# Mutating a minibinder against a dTTP/UTP pyrophosphatase

The target is the dTTP/UTP pyrophosphatase of Candidatus Desantisbacteria, or possibly one domain of it.

Target sequence: MIKTNMKKIILASASPRRKQILRKLGLKFRVMPSRIKENIGHRFSLIKLKRLALEKALSAAKKFKSGIVIGADTVVVLKGKVYGKPKDLNGAKKMLGILSGTAQYVWTAVSVVDAANRRSVVKAVRSKVVIKKLKPGEIGVLAAKNLDKAGAYAAQDDDRYIERIEGSFTNVVGFPVEALKQLLKKFGISTKARKCHEITK

Starting binder: MTAAEEFEEIIRGIIREVRETGNTEGVRAIAEALIRKYKPEDKEALIEVLDDLLQELEDEPNVDEKLLYILELFYEALEKQ

Every structure and binding effect described here is computed, not measured.

## The binder's third and fourth helices and their connecting loop

The first variant has tyrosine in place of Val63, a binder loop residue that only grazes the target's Lys50. Carrying it, the binder is predicted to be much weaker than its parent, the best design so far. No reliable binding position emerges, perhaps because the ring is awkward to accommodate here.

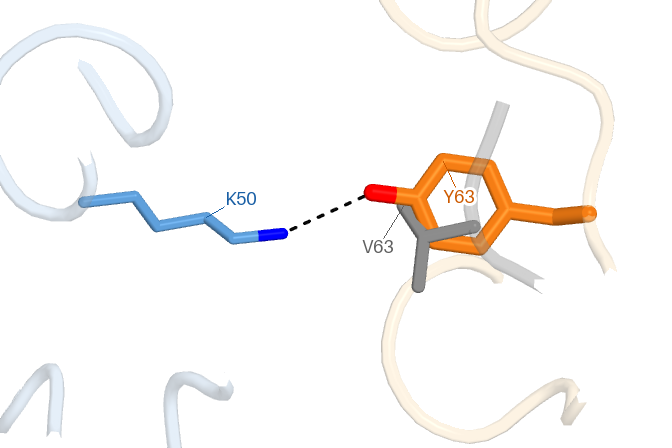
Tyrosine in place of Val63 near the target's Lys50, with the old side chain gray, the new one orange and target residues blue. Dashes in these pictures mark polar contacts in a single prediction; the discussion ignores those that don't recur across predictions.

Next comes histidine in place of Glu72 on helix 4. The glutamate lies against the target's Ser45 and Ile47, hydrogen-bonding to the serine and the isoleucine's backbone. The computed verdict is strongly detrimental, and the complex becomes uncertain. A largely neutral ring probably cannot replace a carboxylate as the acceptor for these bonds.

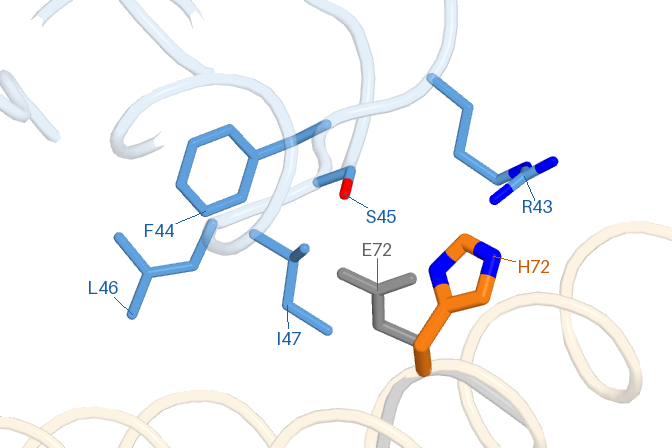
Histidine in place of Glu72, overlaid on the earlier design's pose, beside target residues Arg43 to Ile47.

On helix 3, aspartate goes in place of Glu44, which forms a salt bridge with the target's Lys79. The predicted effect is favorable, and this variant becomes the parent. The shorter acid keeps the bridge, possibly with less flexibility to give up on binding. Elsewhere, the binder's Glu65 gains contact with the target's Ile47, while Asp59 loses its bridge to the target's Lys123 and Glu72 its backbone hydrogen bond.

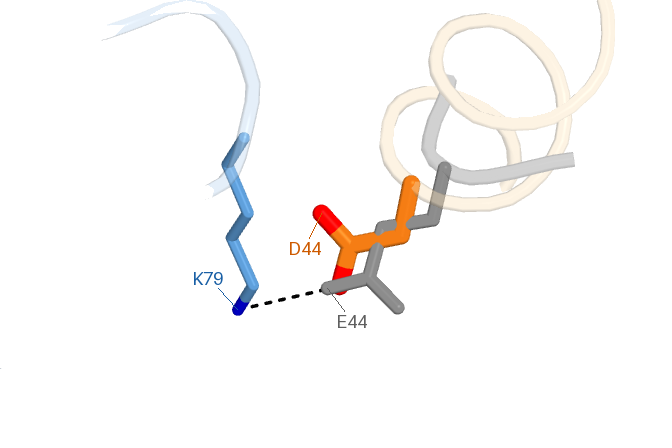
Aspartate in place of Glu44, with the target's Lys79.

The next mutation is phenylalanine in place of Glu65, a helix 4 residue that touches the target's Ile47 and pairs with its Arg51. This gives a much worse predicted binder, with no dependable placement. Added hydrophobic surface apparently cannot make up for the lost charge pair.

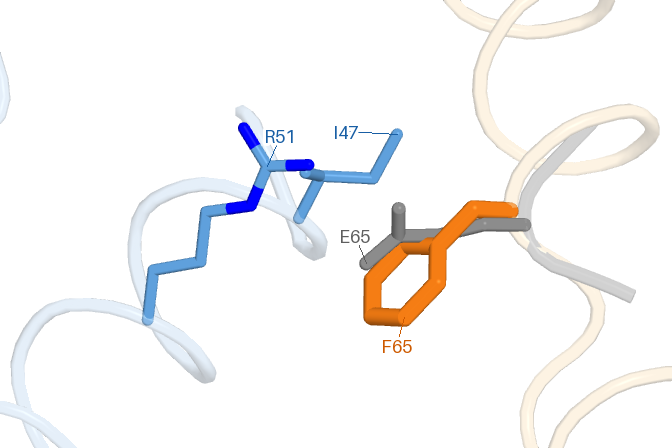
Phenylalanine in place of Glu65, overlaid on the earlier design's pose, with the target's Ile47 and Arg51.

Further along helix 4 is methionine in place of Tyr75, which brushes the target's Arg43. In the prediction it seems binding-neutral, and the parent stays. Methionine only skims the target's Arg43 and Phe44, so neither side chain is likely to contribute much in this setting.

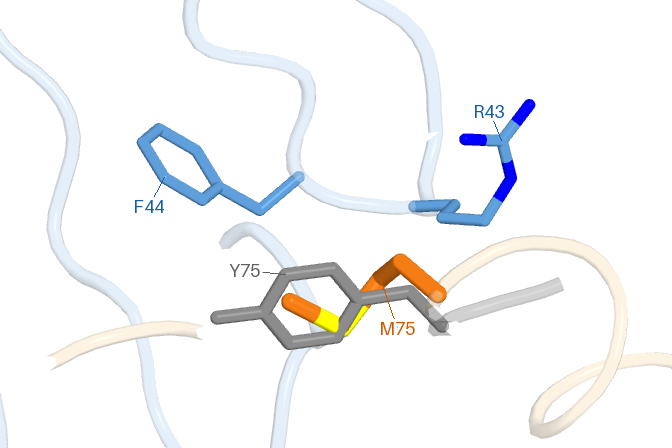
Methionine in place of Tyr75, with the target's Arg43 and Phe44.

## Helix 3 and its neighbours

Now consider tryptophan in place of Glu58. The glutamate rests among the target's Leu46, Lys50, Trp107 and Ala124, forms a salt bridge with Lys50, and makes backbone hydrogen bonds involving Lys123 and Ala124. With tryptophan, the binder is expected to be far weaker and cannot be placed with confidence. The indole is probably too bulky for this niche, and it has no charge to offer the lysine.

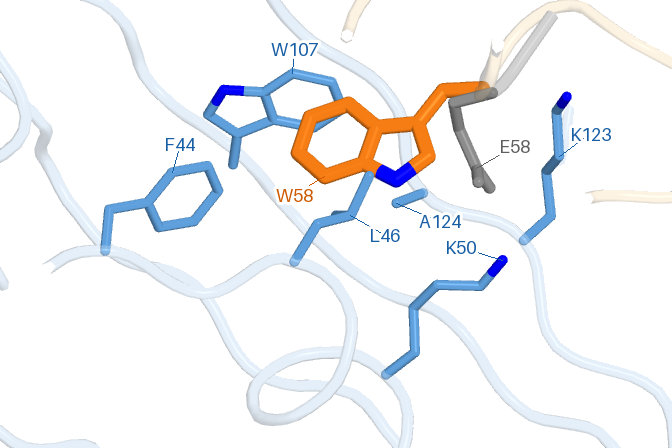
Tryptophan in place of Glu58, overlaid on the earlier design's pose, among target residues including Leu46, Lys50, Trp107 and Ala124.

One variant combines tryptophan in place of Asp51, isoleucine in place of Glu58 and glutamine in place of Val63. Asp51 touches the target's Tyr105 and makes a backbone hydrogen bond with Arg126, while the other two meet Lys50 as before. The set is predicted to be highly detrimental, leaving no convincing complex. Losing the charge at position 58 could contribute, but the mutations cannot be judged separately.

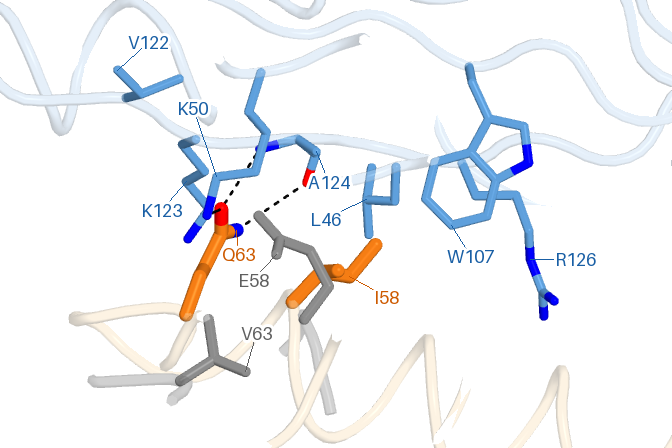
Isoleucine in place of Glu58 and glutamine in place of Val63, with target residues including Lys50, Trp107 and Ala124.

Another has serine in place of Asp44, glutamate in place of Gln55 and serine in place of Leu68. These replace, respectively, the partner of the target's Lys79, a hydrogen bond to its Arg126, and helix 4's nonpolar contact with its Leu46 and Ile47. The modelled effect is very unfavorable, with no trustworthy pose. Giving up a salt bridge and hydrophobic packing together may be too costly, though no single cause is isolated.

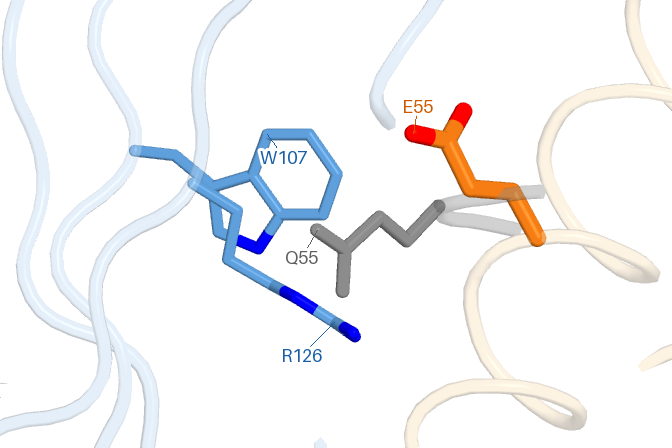
Glutamate in place of Gln55, with the target's Trp107 and Arg126.

## Facing the target's Ser45

Back on helix 4, serine goes in place of Glu72, which still hydrogen-bonds to the target's Ser45 and touches its Ile47. The result is a far poorer predicted binder whose position is unresolved. Serine can form hydrogen bonds, but it probably lacks the necessary reach or charge.

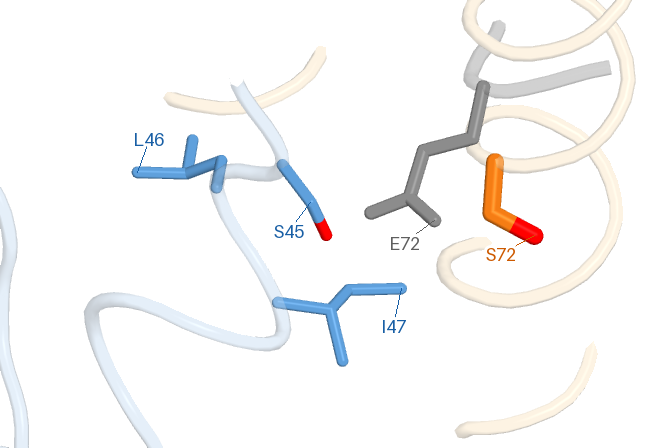
Serine in place of Glu72, with the target's Ser45, Leu46 and Ile47.

Aspartate in place of Glu72 alters the same contacts with the target's Ser45 and Ile47. It seems to help predicted binding and is carried forward. Aspartate lets go of Ile47 but keeps the Ser45 hydrogen bond, and the binder's Tyr75 now settles against the target's Arg43 and Gly80. Ser45 sits just before a helix, whose first turn generally welcomes negative charge, and a shorter acid may allow a closer fit there.

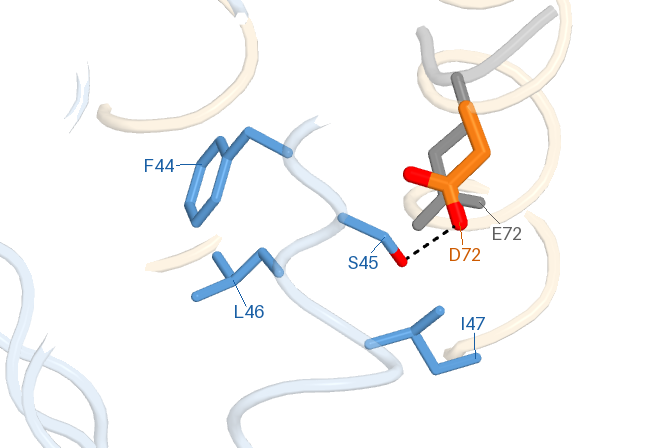
Aspartate in place of Glu72, beside target residues Phe44 to Ile47.

The following variant puts tyrosine in place of Asp72, the hydrogen-bond partner of the target's Ser45. Carrying it, the binder is expected to be much weaker than the parent, and no clear binding mode is found. Together with histidine and serine, this suggests that the site needs a carboxylate and that polarity alone is not enough.

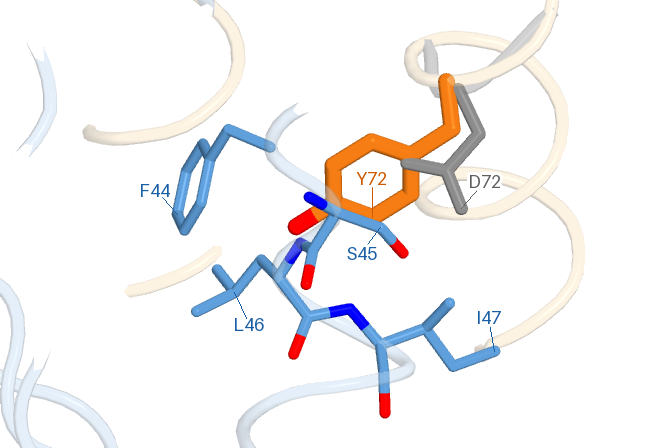
Tyrosine in place of Asp72, overlaid on the earlier design's pose, beside target residues Phe44 to Ile47.

## Facing the target's Tyr105, Arg126 and Arg43

On helix 3, glutamine goes in place of Asp51, which lies against the target's Tyr105 and shares a backbone hydrogen bond with Arg126. The computed verdict is severely detrimental. The variant has no reliable pose, so there are no contacts to explain why. The longer side chain may fit poorly among its present neighbours.

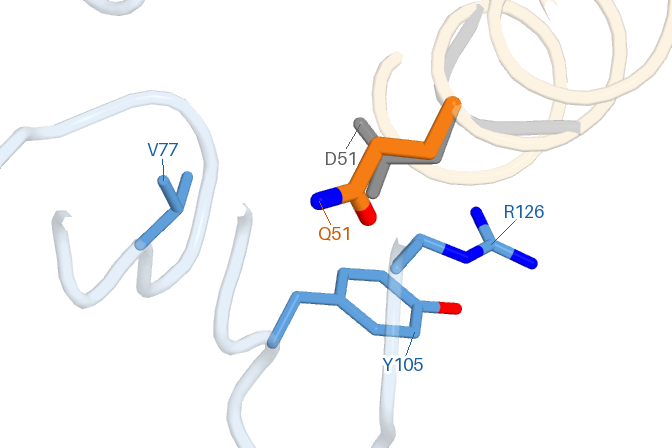
Glutamine in place of Asp51, overlaid on the earlier design's pose, with the target's Val77, Tyr105 and Arg126.

Next are tyrosine in place of Asp51, tryptophan in place of Val63 and tyrosine in place of Glu79. The old residues meet the target's Tyr105 and Arg126, graze its Lys50, and form a salt bridge with its Arg43, respectively. The predicted effect is strongly unfavorable.

All the new rings do reach the target: Tyr51 touches Phe44, Tyr105, Trp107 and Arg126, Trp63 touches Lys50, and Tyr79 touches Arg43 and Gly80. The binder's Asp59 also regains its bridge to Lys123. However, position 79 loses its salt bridge, Leu54 leaves the target's Phe44, and Gln55 and Glu58 lose hydrogen bonds to the target's Arg126 and Lys123. The added bulk may disturb more than it supplies.

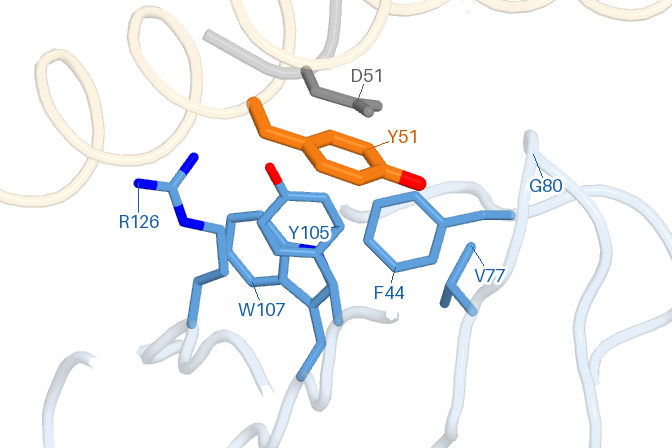
Tyrosine in place of Asp51, among target residues including Phe44, Tyr105, Trp107 and Arg126.

Near the end of helix 4, aspartate goes in place of Glu79, the salt-bridge partner of the target's Arg43. This yields a better predicted binder, which becomes the parent. The contacts are unchanged and so do not explain the gain, though a less flexible acid might hold the arginine at lower cost.

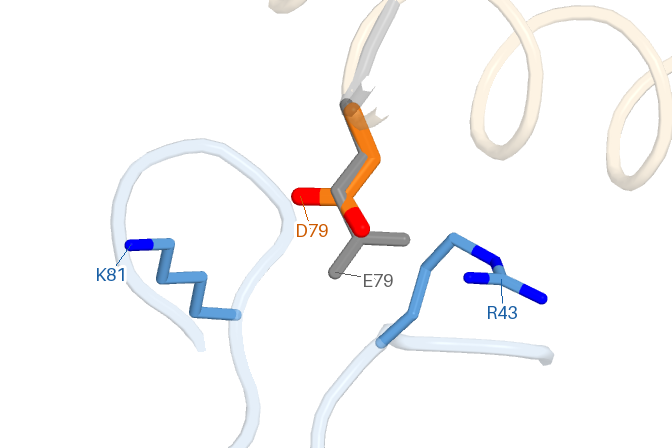
Aspartate in place of Glu79, with the target's Arg43 and Lys81.

Another combination has lysine in place of Gln55, alanine in place of Glu65 and tyrosine in place of Leu68. In the parent, these positions hydrogen-bond to the target's Arg126, pair with its Arg51 and touch its Ile47, respectively. The set seems to hurt predicted binding badly, and the binder finds no definite seat. Repulsion between lysine and arginine, the lost bridge and crowding by tyrosine are all plausible causes.

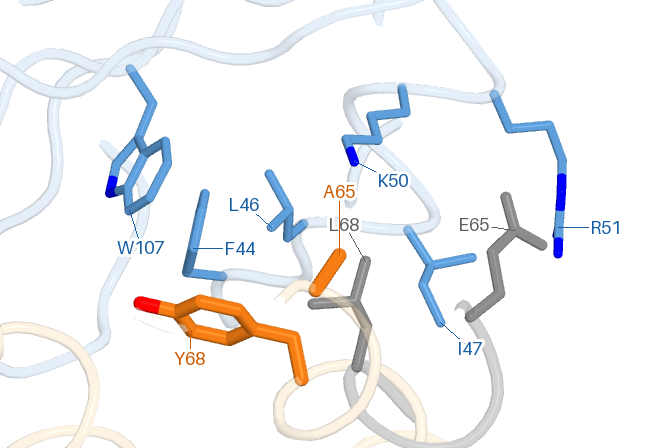
Tyrosine in place of Leu68 and alanine in place of Glu65, with target residues including Leu46, Ile47 and Arg51.

Along helix 3 come tyrosine in place of the binder's Ile47, glutamine in place of Asp51 and valine in place of Gln55. The old residues contact the target's Lys79, its Tyr105 and Arg126, and its Arg126, respectively. With these mutations, the binder is expected to be stronger than the parent and replaces it.

Tyr47 covers the target's Lys79 and Gly80. Gln51 keeps the earlier contacts and adds a hydrogen bond to Trp107, while Val55 trades a hydrogen bond for packing against Trp107 and Arg126. The binder's Glu48 now hydrogen-bonds to the target's Tyr105, and Tyr75 reaches its Phe44. Gln51 alone was predicted to be very harmful, so its effect appears to depend on its neighbours. Perhaps the compact valine, one turn away, leaves it room.

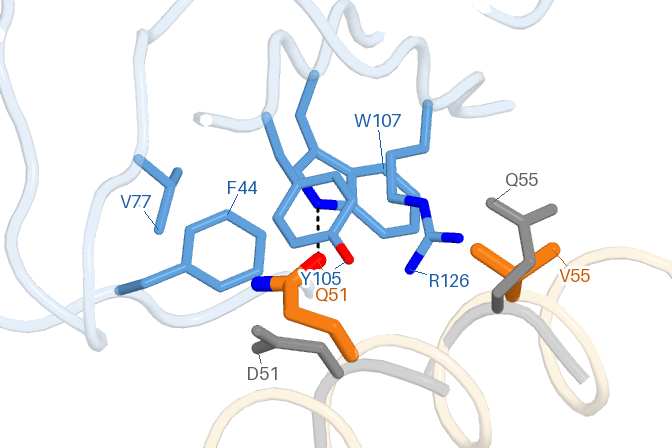
Glutamine in place of Asp51 and valine in place of Gln55, with target residues including Tyr105, Trp107 and Arg126.

The next variant has aspartate in place of Asn23, isoleucine in place of Tyr47 and glutamate in place of Gln51. Asn23, in a loop, has no consistent target contact. Tyr47 covers the target's Lys79 and Gly80, and Gln51 bonds to its Trp107 and Arg126. The predicted verdict is markedly detrimental, so the parent stays.

Asp23 remains out of contact, isoleucine misses Gly80, and Glu51 loses the Trp107 hydrogen bond. The binder's Glu58, Leu68 and Tyr75 also slip from the target's Leu46, Ile47 and Arg43, respectively. This suggests a general loosening that cannot be assigned to one mutation.

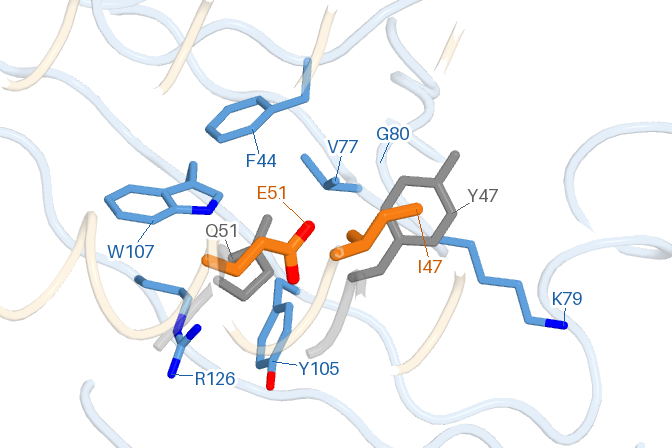
Glutamate in place of Gln51 and isoleucine in place of Tyr47, with target residues including Lys79, Gly80, Tyr105 and Trp107.

## The whole interface

The best design differs from the start by Asp44, Tyr47, Gln51, Val55, Asp72 and Asp79. It is predicted to bind far better, with a confidently modelled interface.

Final binder: MTAAEEFEEIIRGIIREVRETGNTEGVRAIAEALIRKYKPEDKDALYEVLQDLLVELEDEPNVDEKLLYILDLFYEALDKQ

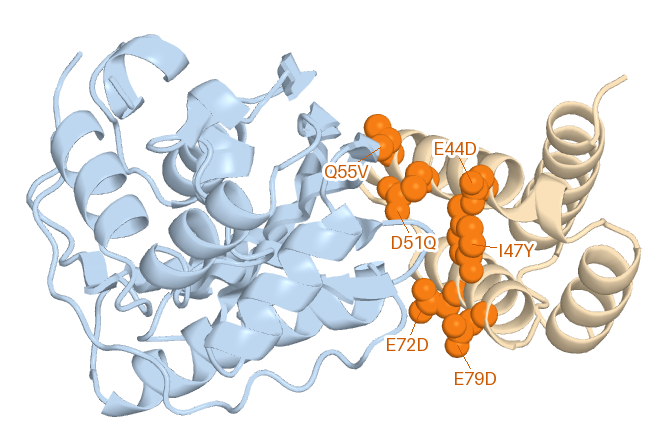
The final complex, with the target pale blue, the binder pale orange and side chains that differ from the start as orange spheres.

The predictions favor a binder whose helices 3 and 4 surround a hydrophobic core with acids. Leu54, Val55 and Leu68 together cover the target's Phe44, Leu46, Ile47 and Trp107, although none was mutated alone. Glu58 and Glu65 pair with the target's Lys50 and Arg51, and Asp52 and Asp59 with its Arg126 and Lys123. Aspartate is preferred to glutamate at binder positions 44, 72 and 79, facing the target's Lys79, Ser45 and Arg43. Tyr47, Gln51 and Val55 are favored as a set along the target surface formed by Lys79, Gly80, Tyr105, Trp107 and Arg126.

The predictions argue against uncharged residues at position 72, aromatic rings in place of Glu58, Val63 or Glu65, and introducing Gln51 on its own. They favor keeping the charge pairs, fitting their length to the target, and changing neighbouring side chains together.